The target is a cupin domain-containing protein from Propionibacteriales.

Target sequence: MINPHLRTGVRNDRAPAVVTADQLTVETRQSAGATRIAAIHRGMGADRIWLGKVLNDPAYRSVPHHHAGAETGGYVLEGKARIYFGEGYREYYDLDEGDFVQVPPWLPHIECNRSKDARLVWLTARTPDNLVVNLPDVDLPPSEFAS

Starting minibinder sequence: GLTEEEREKLLKFLIPLAKKQFKGNKSRIKKAKKYLKDLVDNMANFFSEEEAKEEGLEGLEFLKKYLKKNPSKEDEEEEEEEQ

Predicted starting complex, target first:
């Protein structure tokens, strides 16, 4: 239960809030080859959802991670993706532009840009906030998607 | 959210549990310390102290299962040496 008096902003609930494209916030915590751009977040008054864009450079492969108690919805806005999961990260789904994926809380995974030439752009929602917890490094599988 | 003092208090609570859980495996203990710091830092801007403690314990239990299912060569070598 959220106490409505716990919101920190001076806004009341009289109107929606708009974040235009030129108002987007590049987060200070970044990974090499990945850029997180927040649109809906605590800094503009959202209490229960984070929504942003995640840009992955060509051939990007993340480190293993999970999102703790946060739940993720992803949408491939542009490009081609792969998400590895499961024991030894041996399972994967490929996603193309227009596809959606849900990642449950605590689930370890590795996301990749399947293209060597083009960027991958995700539209990403995470509730209640953008939690990203890195896991110890592993010997990643060979770049089987590169062929 | 947690103050810096509350973060440190939480880590001082969690790290000994990780050391007991991974009993003498230096490789896994090192990984656990790094993981727990990252987990606590992620929680600091959102969770109350009580919520962060509960999530921290859940994270430690998660890590126990994860490292057993995803061993590194270093982890396995230390288990053999401890026998």
């Amino acid at each position: 239960m959220i106490n409505p008096h716990l919101r920190t902003g001076v806004r009341n609930d009289r109107a929606p809030a708009v974040v235009t494209a030129d108002q987007l916030t590049v987060e200070t915590r970044q990974s090499a080859g990945a850029t997180r751009i927040a649109a809906i977040h605590r800094g503009m008054g959202a209490d229960r959802i984070w929504l942003g864009k995640v840009l992955n450079d060509p051939a990007y492969r993340s480190v293993p991670h999970h999102h703790a108690g946060a739940e993720t919805g992803g949408y491939v806005l542009e490009g081609k993706a792969r998400i590895y999961f499961g024991e030894g990260y041996r399972e994967y789904y490929d996603l193309d532009e227009g596809d959606f994926v849900q990642v449950p809380p605590w689930l370890p995974h590795i996301e990749c840009n399947r293209s060597k030439d083009a960027r991958l752009v995700w539209l990403t929602a995470r509730t209640p906030d953008n939690l990203v917890v890195n896991l110890p490094d592993v010997d990643l599988p060979p770049s089987e998607f590169a062929s | 959210g947690l103050t810096e003092e509350e973060r440190e208090k939480l880590l001082k609570f969690l790290i000994p549990l990780a050391k007991k859980q991974f009993k003498g495996n230096k490789s896994r203990i090192k990984k656990a310390k790094k993981y727990l710091k990252d987990l606590v830092d992620n929680m600091a801007n959102f969770f109350s102290e009580e919520e962060a403690k509960e999530e921290g314990l859940e994270g430690l239990e998660f890590l126990k299962k994860y490292l057993k299912k995803n061993p590194s060569k270093e982890d396995e070598e230390e288990e053999e040496e401890e026998q």

All structures and outcomes described here are computed, and none has been confirmed by experiment.

Q: In the starting design, binder D38 on helix 2 forms a salt bridge with target R29 and a hydrogen bond to the N134 backbone. Binder F46, in a loop, rests on target R42, P128 and D129. What does D38E+F46I do?

A: Predicted affinity increases, and this variant becomes the reference, the best design so far, on which further replacements are made and judged. E38 lies against target V133, and I46 against D129 and L131. Binder Y35 also gains contact with target P136, and binder Y66 with V138. The binder may settle better along this largely nonpolar stretch, but neither replacement can be credited alone.

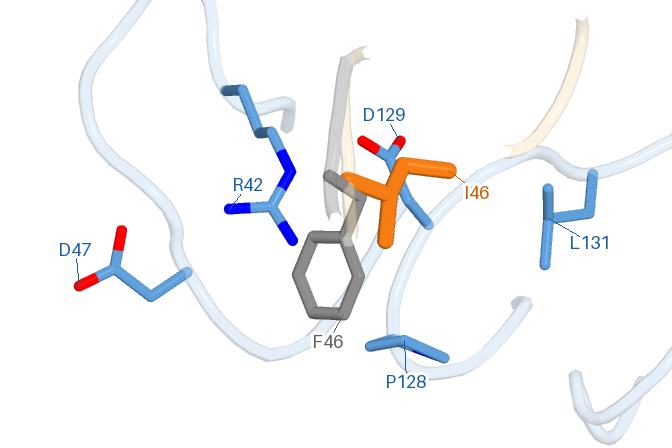
F46I near target R42, P128, D129 and L131, with the old side chain gray, the new one orange and target residues blue. Each close-up shows one of several predicted models, with close polar atoms joined by dashes; only those that persist from model to model count as bonds in the text.

Q: Binder Y66 on helix 3 hydrogen-bonds to target Y89 and packs against Y89, P108, L135 and V138. How does Y66L fare?

A: Predicted binding is greatly reduced, and no reliable placement of the binder emerges. Leucine is hydrophobic but has neither the broad ring nor the hydroxyl, and this site probably needs one or both.

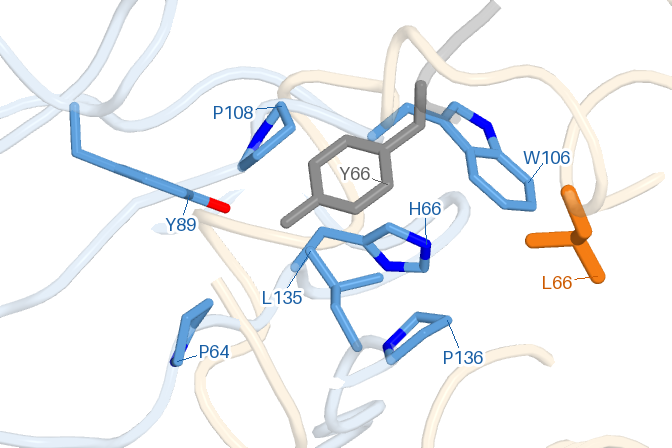
Y66L overlaid on the reference pose, near target Y89, P108, L135 and P136.

Q: Binder E38 touches target V133, while binder E55 on helix 3 hydrogen-bonds to the target's G69 backbone and leans on W106. What follows from E38D+E55D?

A: The result is a large predicted loss. D38 keeps V133 and bonds to the target's N134 backbone, but D55 only grazes W106. Binder I46 and F47 leave target L131, and binder Y35 loses its packing against H66, although new contacts form with target P136 and D139. Both charges are preserved, so shorter reach is a plausible cause, at either position or both.

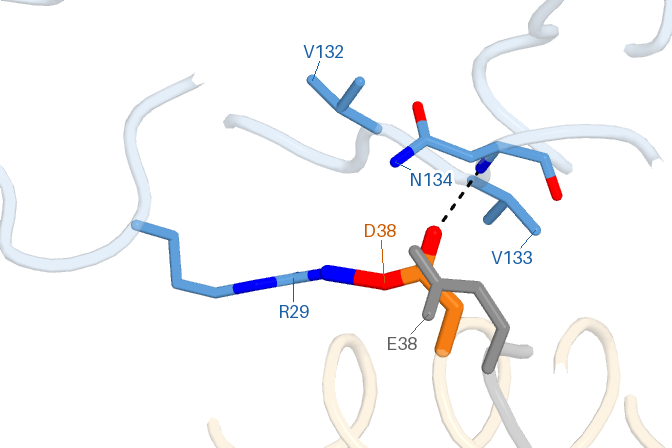
E38D near target R29, V132, V133 and N134.

Q: Binder Y35 on helix 2 hydrogen-bonds to target H66 and sits against H66, V133, L135 and P136. What is the effect of Y35F?

A: Predicted affinity decreases sharply, and the binder's position becomes uncertain. Phenylalanine lacks only the hydroxyl, which points to the hydrogen bond with the target histidine as an important anchor.

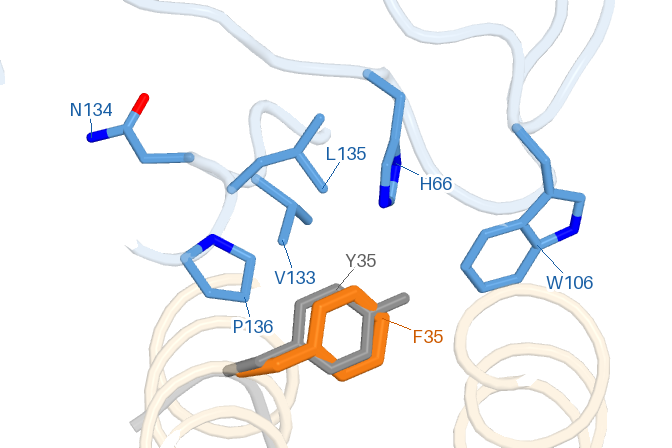
Y35F near target H66, V133, L135 and P136.

Q: What about Y35N, at the same binder tyrosine that bonds to target H66 and covers V133, L135 and P136?

A: This is a much poorer predicted binder, again without a dependable pose. Asparagine can form hydrogen bonds, but is probably too short to reach the histidine or cover the nonpolar residues. The site seems to need a polar group at the end of a large ring.

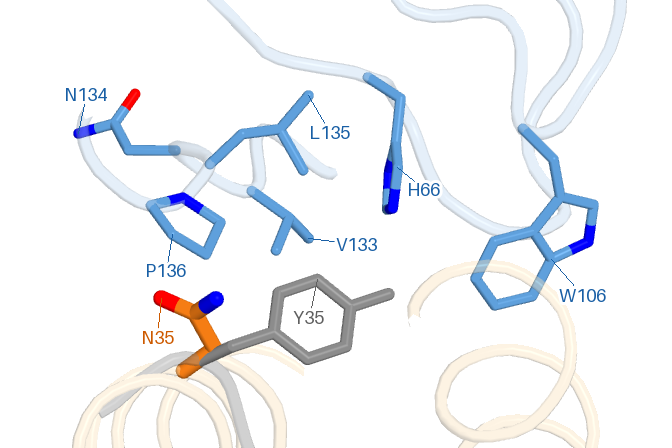
Y35N overlaid on the reference pose, near target H66, V133, L135 and P136.

Q: Binder N70, in the loop after helix 3, hydrogen-bonds to the backbone of target G88. How does N70F compare?

A: It underperforms by a wide margin in silico. F70 packs against target G88, Y89 and V138, but its side chain cannot make the hydrogen bond. Exposed backbone here appears to favor a small polar partner over added hydrophobic bulk.

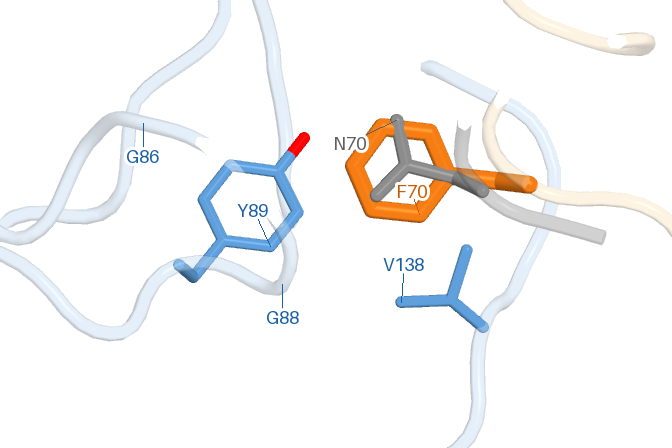
N70F near target G88, Y89 and V138.

Q: Binder E38 rests against target V133. What happens with E38I?

A: Predicted binding is reduced. I38 still touches V133, while binder N70 loses its bond to the target's G88 backbone. Isoleucine suits a valine neighbor, but may be a poorer match for the polar groups of nearby target R29 and N134.

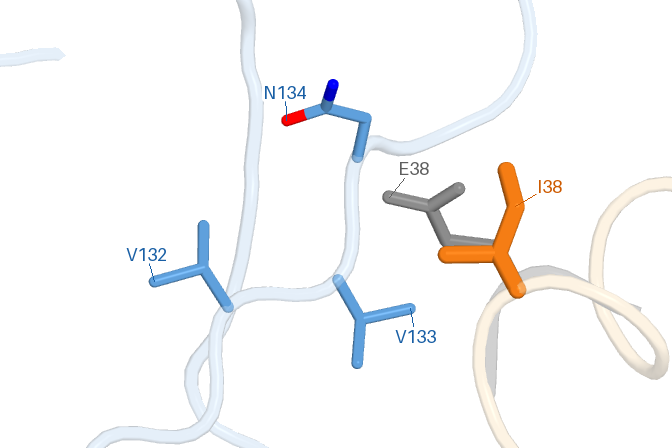
E38I beside target V132, V133 and N134.

Q: Binder I46 contacts target D129 and L131, and binder E55 reaches the target's G69 backbone and W106. Where does I46V+E55D lead?

A: It leads to a steep decrease in predicted affinity. Neither new residue keeps a stable contact with the target. Binder L39 shifts from target V133 to W106, binder F47 leaves L131, and binder E58 loses its hydrogen bond to W106. New contacts with target P128 and P136 evidently do not compensate. Shortening may loosen the fit, though the two effects cannot be separated.

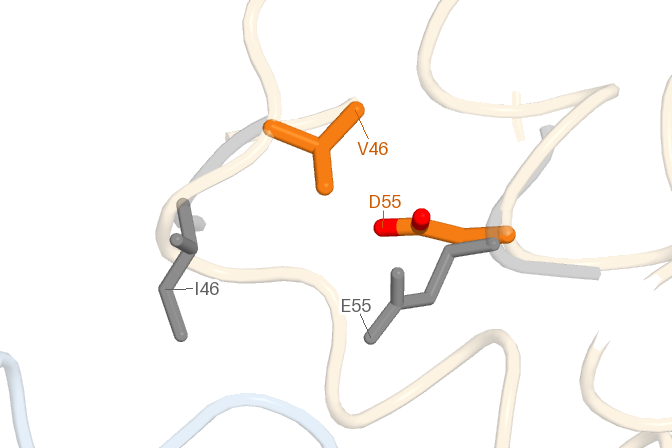
I46V+E55D, with the earlier binder overlaid on the new pose and no target residue close enough to draw.

Q: What does E55N alone do to the binder glutamate that bonds to the target's G69 backbone and lies on W106?

A: Predicted binding is much reduced. N55 makes only marginal contact with G69 and W106. Asparagine loses both charge and length, but since both variants with the charged, equally short aspartate also fare badly, length is the likelier common factor.

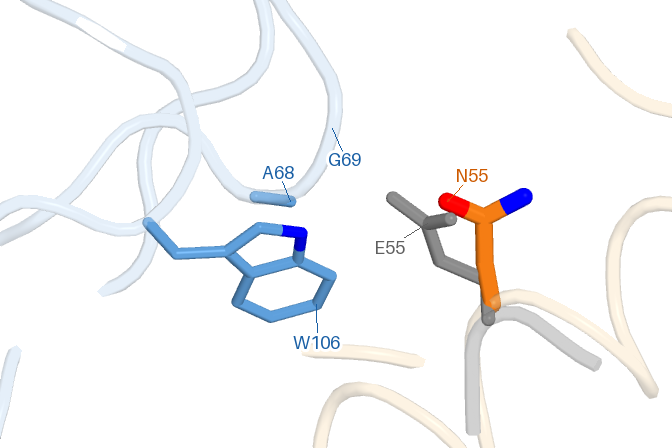
E55N near target A68, G69 and W106.

Q: Binder I46 lies against target D129 and L131. How does I46N perform?

A: Predicted binding is essentially unchanged, and the reference keeps I46. N46 and binder N45 contact target R42, while binder F47 leaves L131. Binder L39 gains target W106, and target P136 trades binder Y35 for Y66. These exchanges may balance out, suggesting that position 46 need not be hydrophobic.

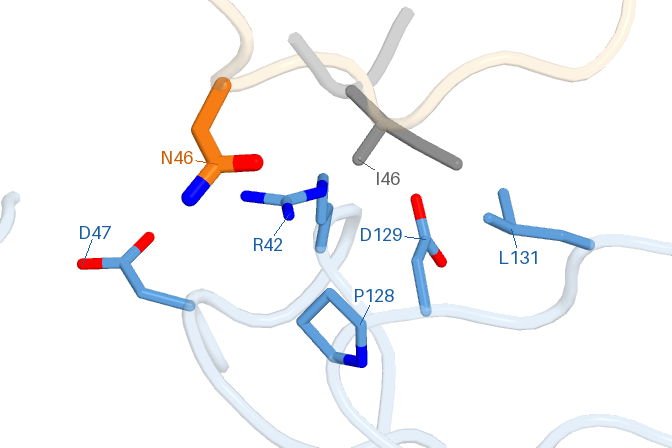
I46N near target R42, P128, D129 and L131.

Q: On helix 3, binder G59 only brushes target W106, and binder L63 packs against target P136. What comes of G59P+L63Q?

A: A large predicted loss follows, with no trustworthy model of the complex. Proline can disrupt a helix, and glutamine puts a polar group where leucine met a nonpolar ring. Either could be responsible.

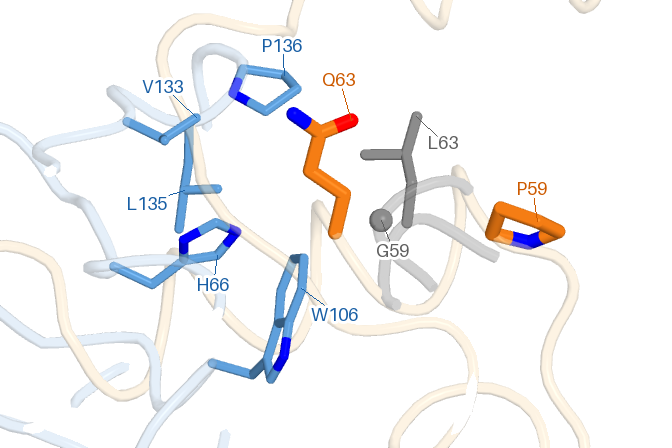
G59P+L63Q overlaid on the reference pose, near target W106, L135 and P136.

Q: Binder E58 on helix 3 both hydrogen-bonds to and packs against target W106. What does E58K do?

A: It outperforms the reference in silico and takes its place. K58 keeps the packing without the hydrogen bond. Lysine's long chain can lie along an indole ring, and its positive charge may suit that ring or the binder's acidic neighbors, though the contacts alone do not explain the gain.

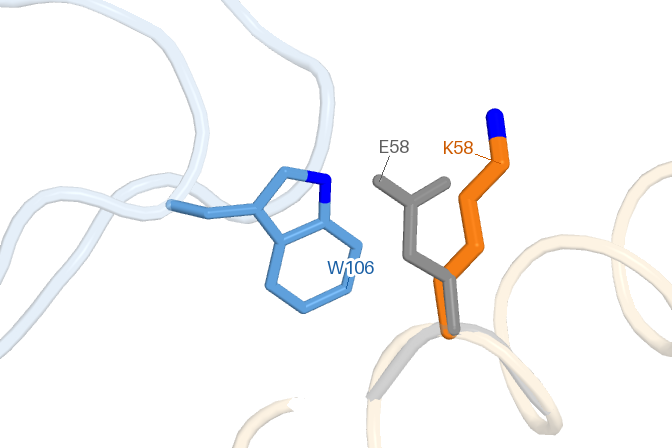
E58K beside target W106.

Q: Binder I46 touches target D129 and L131, and binder E55 engages the target's G69 backbone and W106. How does I46F+E55H fare?

A: Predicted affinity decreases. F46 moves onto target R42 and P128, and H55 keeps W106 but misses G69. Binder N42 gains packing against target V132, while binder E38 loses V133 and a bond to the N134 backbone. The missing backbone bonds may matter, but the loss cannot be assigned to one replacement.

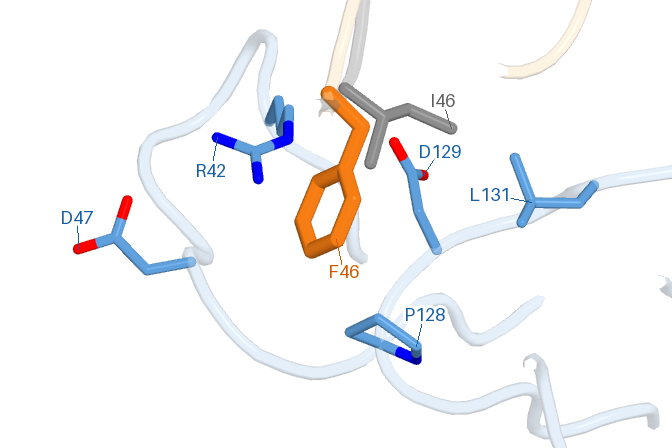
I46F near target R42, P128, D129 and L131.

Q: Binder F62 on helix 3 packs against target H66, W106, P108 and L135. What is the effect of F62V?

A: Predicted binding is improved, and V62 is carried into the new reference. Valine touches only W106, but binder L39 now reaches W106 too, binder N42 packs against target L131, and binder Y66 bonds to the P136 backbone. The smaller side chain may let both helices sit closer, so a residue's own contacts can be an incomplete guide to its value.

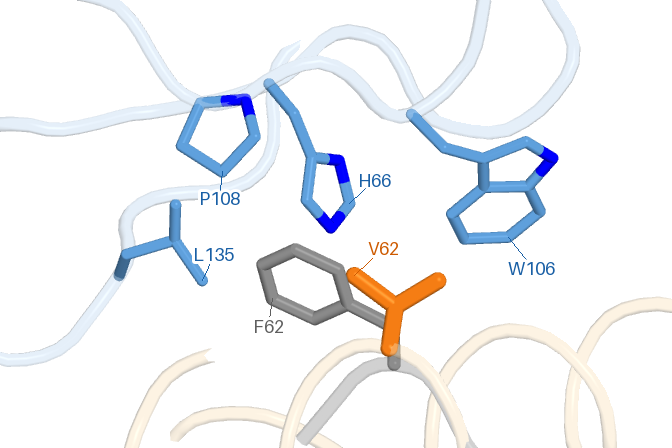
F62V near target H66, W106, P108 and L135.

Q: Binder N42 on helix 2 hydrogen-bonds to the target's V132 backbone and lies along L131, V132 and V133. What happens with N42Q?

A: Predicted affinity stays about level, and N42 remains. Q42 gives up L131 but preserves the backbone bond and the other packing. Either amide seems able to serve this stretch of the target.

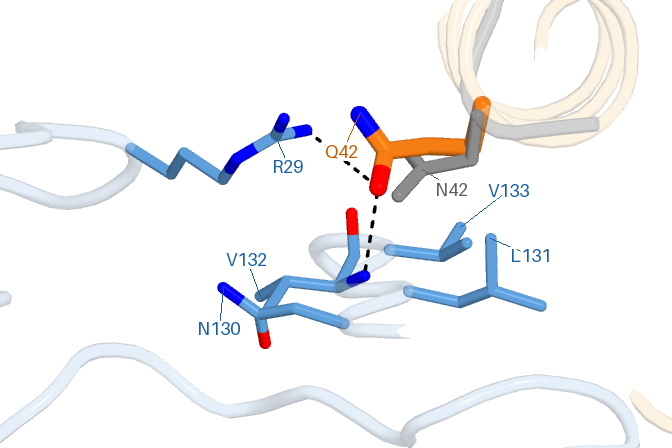
N42Q near target L131, V132 and V133.

Q: On helix 2, binder K31 rests on target P136, while binder Y35 bonds to target H66 and covers H66, V133 and L135. How does K31Q+Y35I compare?

A: It is a far poorer predicted binder. Both new residues touch P136, but I35 makes none of the tyrosine's contacts. Binder E38 and N42 lose packing against target N134 and V133, respectively, although binder E55 regains G69 and W106. The earlier single replacements make losing Y35 the likely cause, but K31Q is not tested alone.

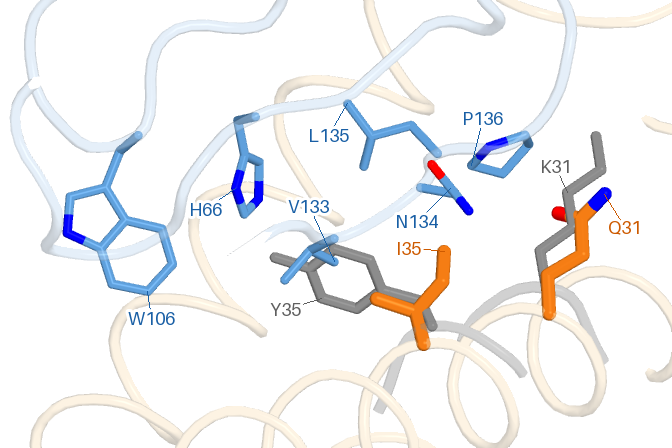
K31Q+Y35I near target H66, V133, L135 and P136.

Q: In the current reference, binder E55 has only faint contact with target G69 and W106. What does E55Y do?

A: The variant underperforms in silico. Y55 packs against both residues, but binder Y66 loses its hydrogen bond to target Y89. The bulky ring may nudge helix 3 and weaken a more valuable contact farther along.

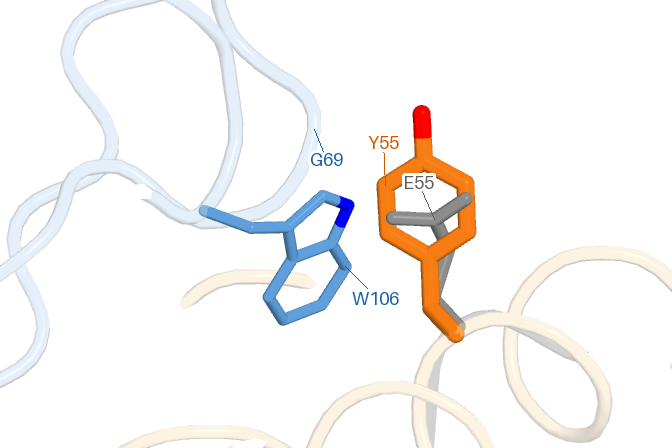
E55Y beside target G69 and W106.

The best design overall carries D38E+F46I+E58K+F62V. It is a much better predicted binder than the starting design, and its interface is modelled with confidence.

Final sequence: GLTEEEREKLLKFLIPLAKKQFKGNKSRIKKAKKYLKELVDNMANIFSEEEAKEEGLKGLEVLKKYLKKNPSKEDEEEEEEEQ

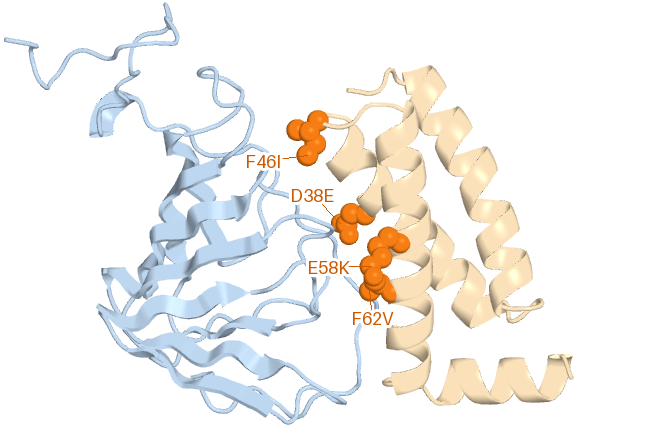
The whole final complex, with the target pale blue, the binder pale orange and side chains that differ from the start as orange spheres.

Against this target, the predictions favor two binder tyrosines that combine packing with hydrogen bonding: Y35 at target H66, V133 and L135, and Y66 at target Y89, P108 and the L135 to V138 stretch. They also favor polar side chains facing exposed target backbone, with binder N70 at G88, asparagine or glutamine at binder position 42 facing V132, and binder E38 at N134. In the final model, E38 also forms a salt bridge with target R29.

Around target W106, the preferred binder residues are lysine at 58, a compact valine at 62 and glutamate at 55, with L39 adding nonpolar contact. Binder L63 and L67 cover target P136, while binder position 46 accepts either isoleucine or asparagine.

The predictions argue against replacing either tyrosine, shortening or enlarging binder E55, putting hydrophobic residues at binder positions 38 or 70, and combining a proline in helix 3 with a polar residue at 63.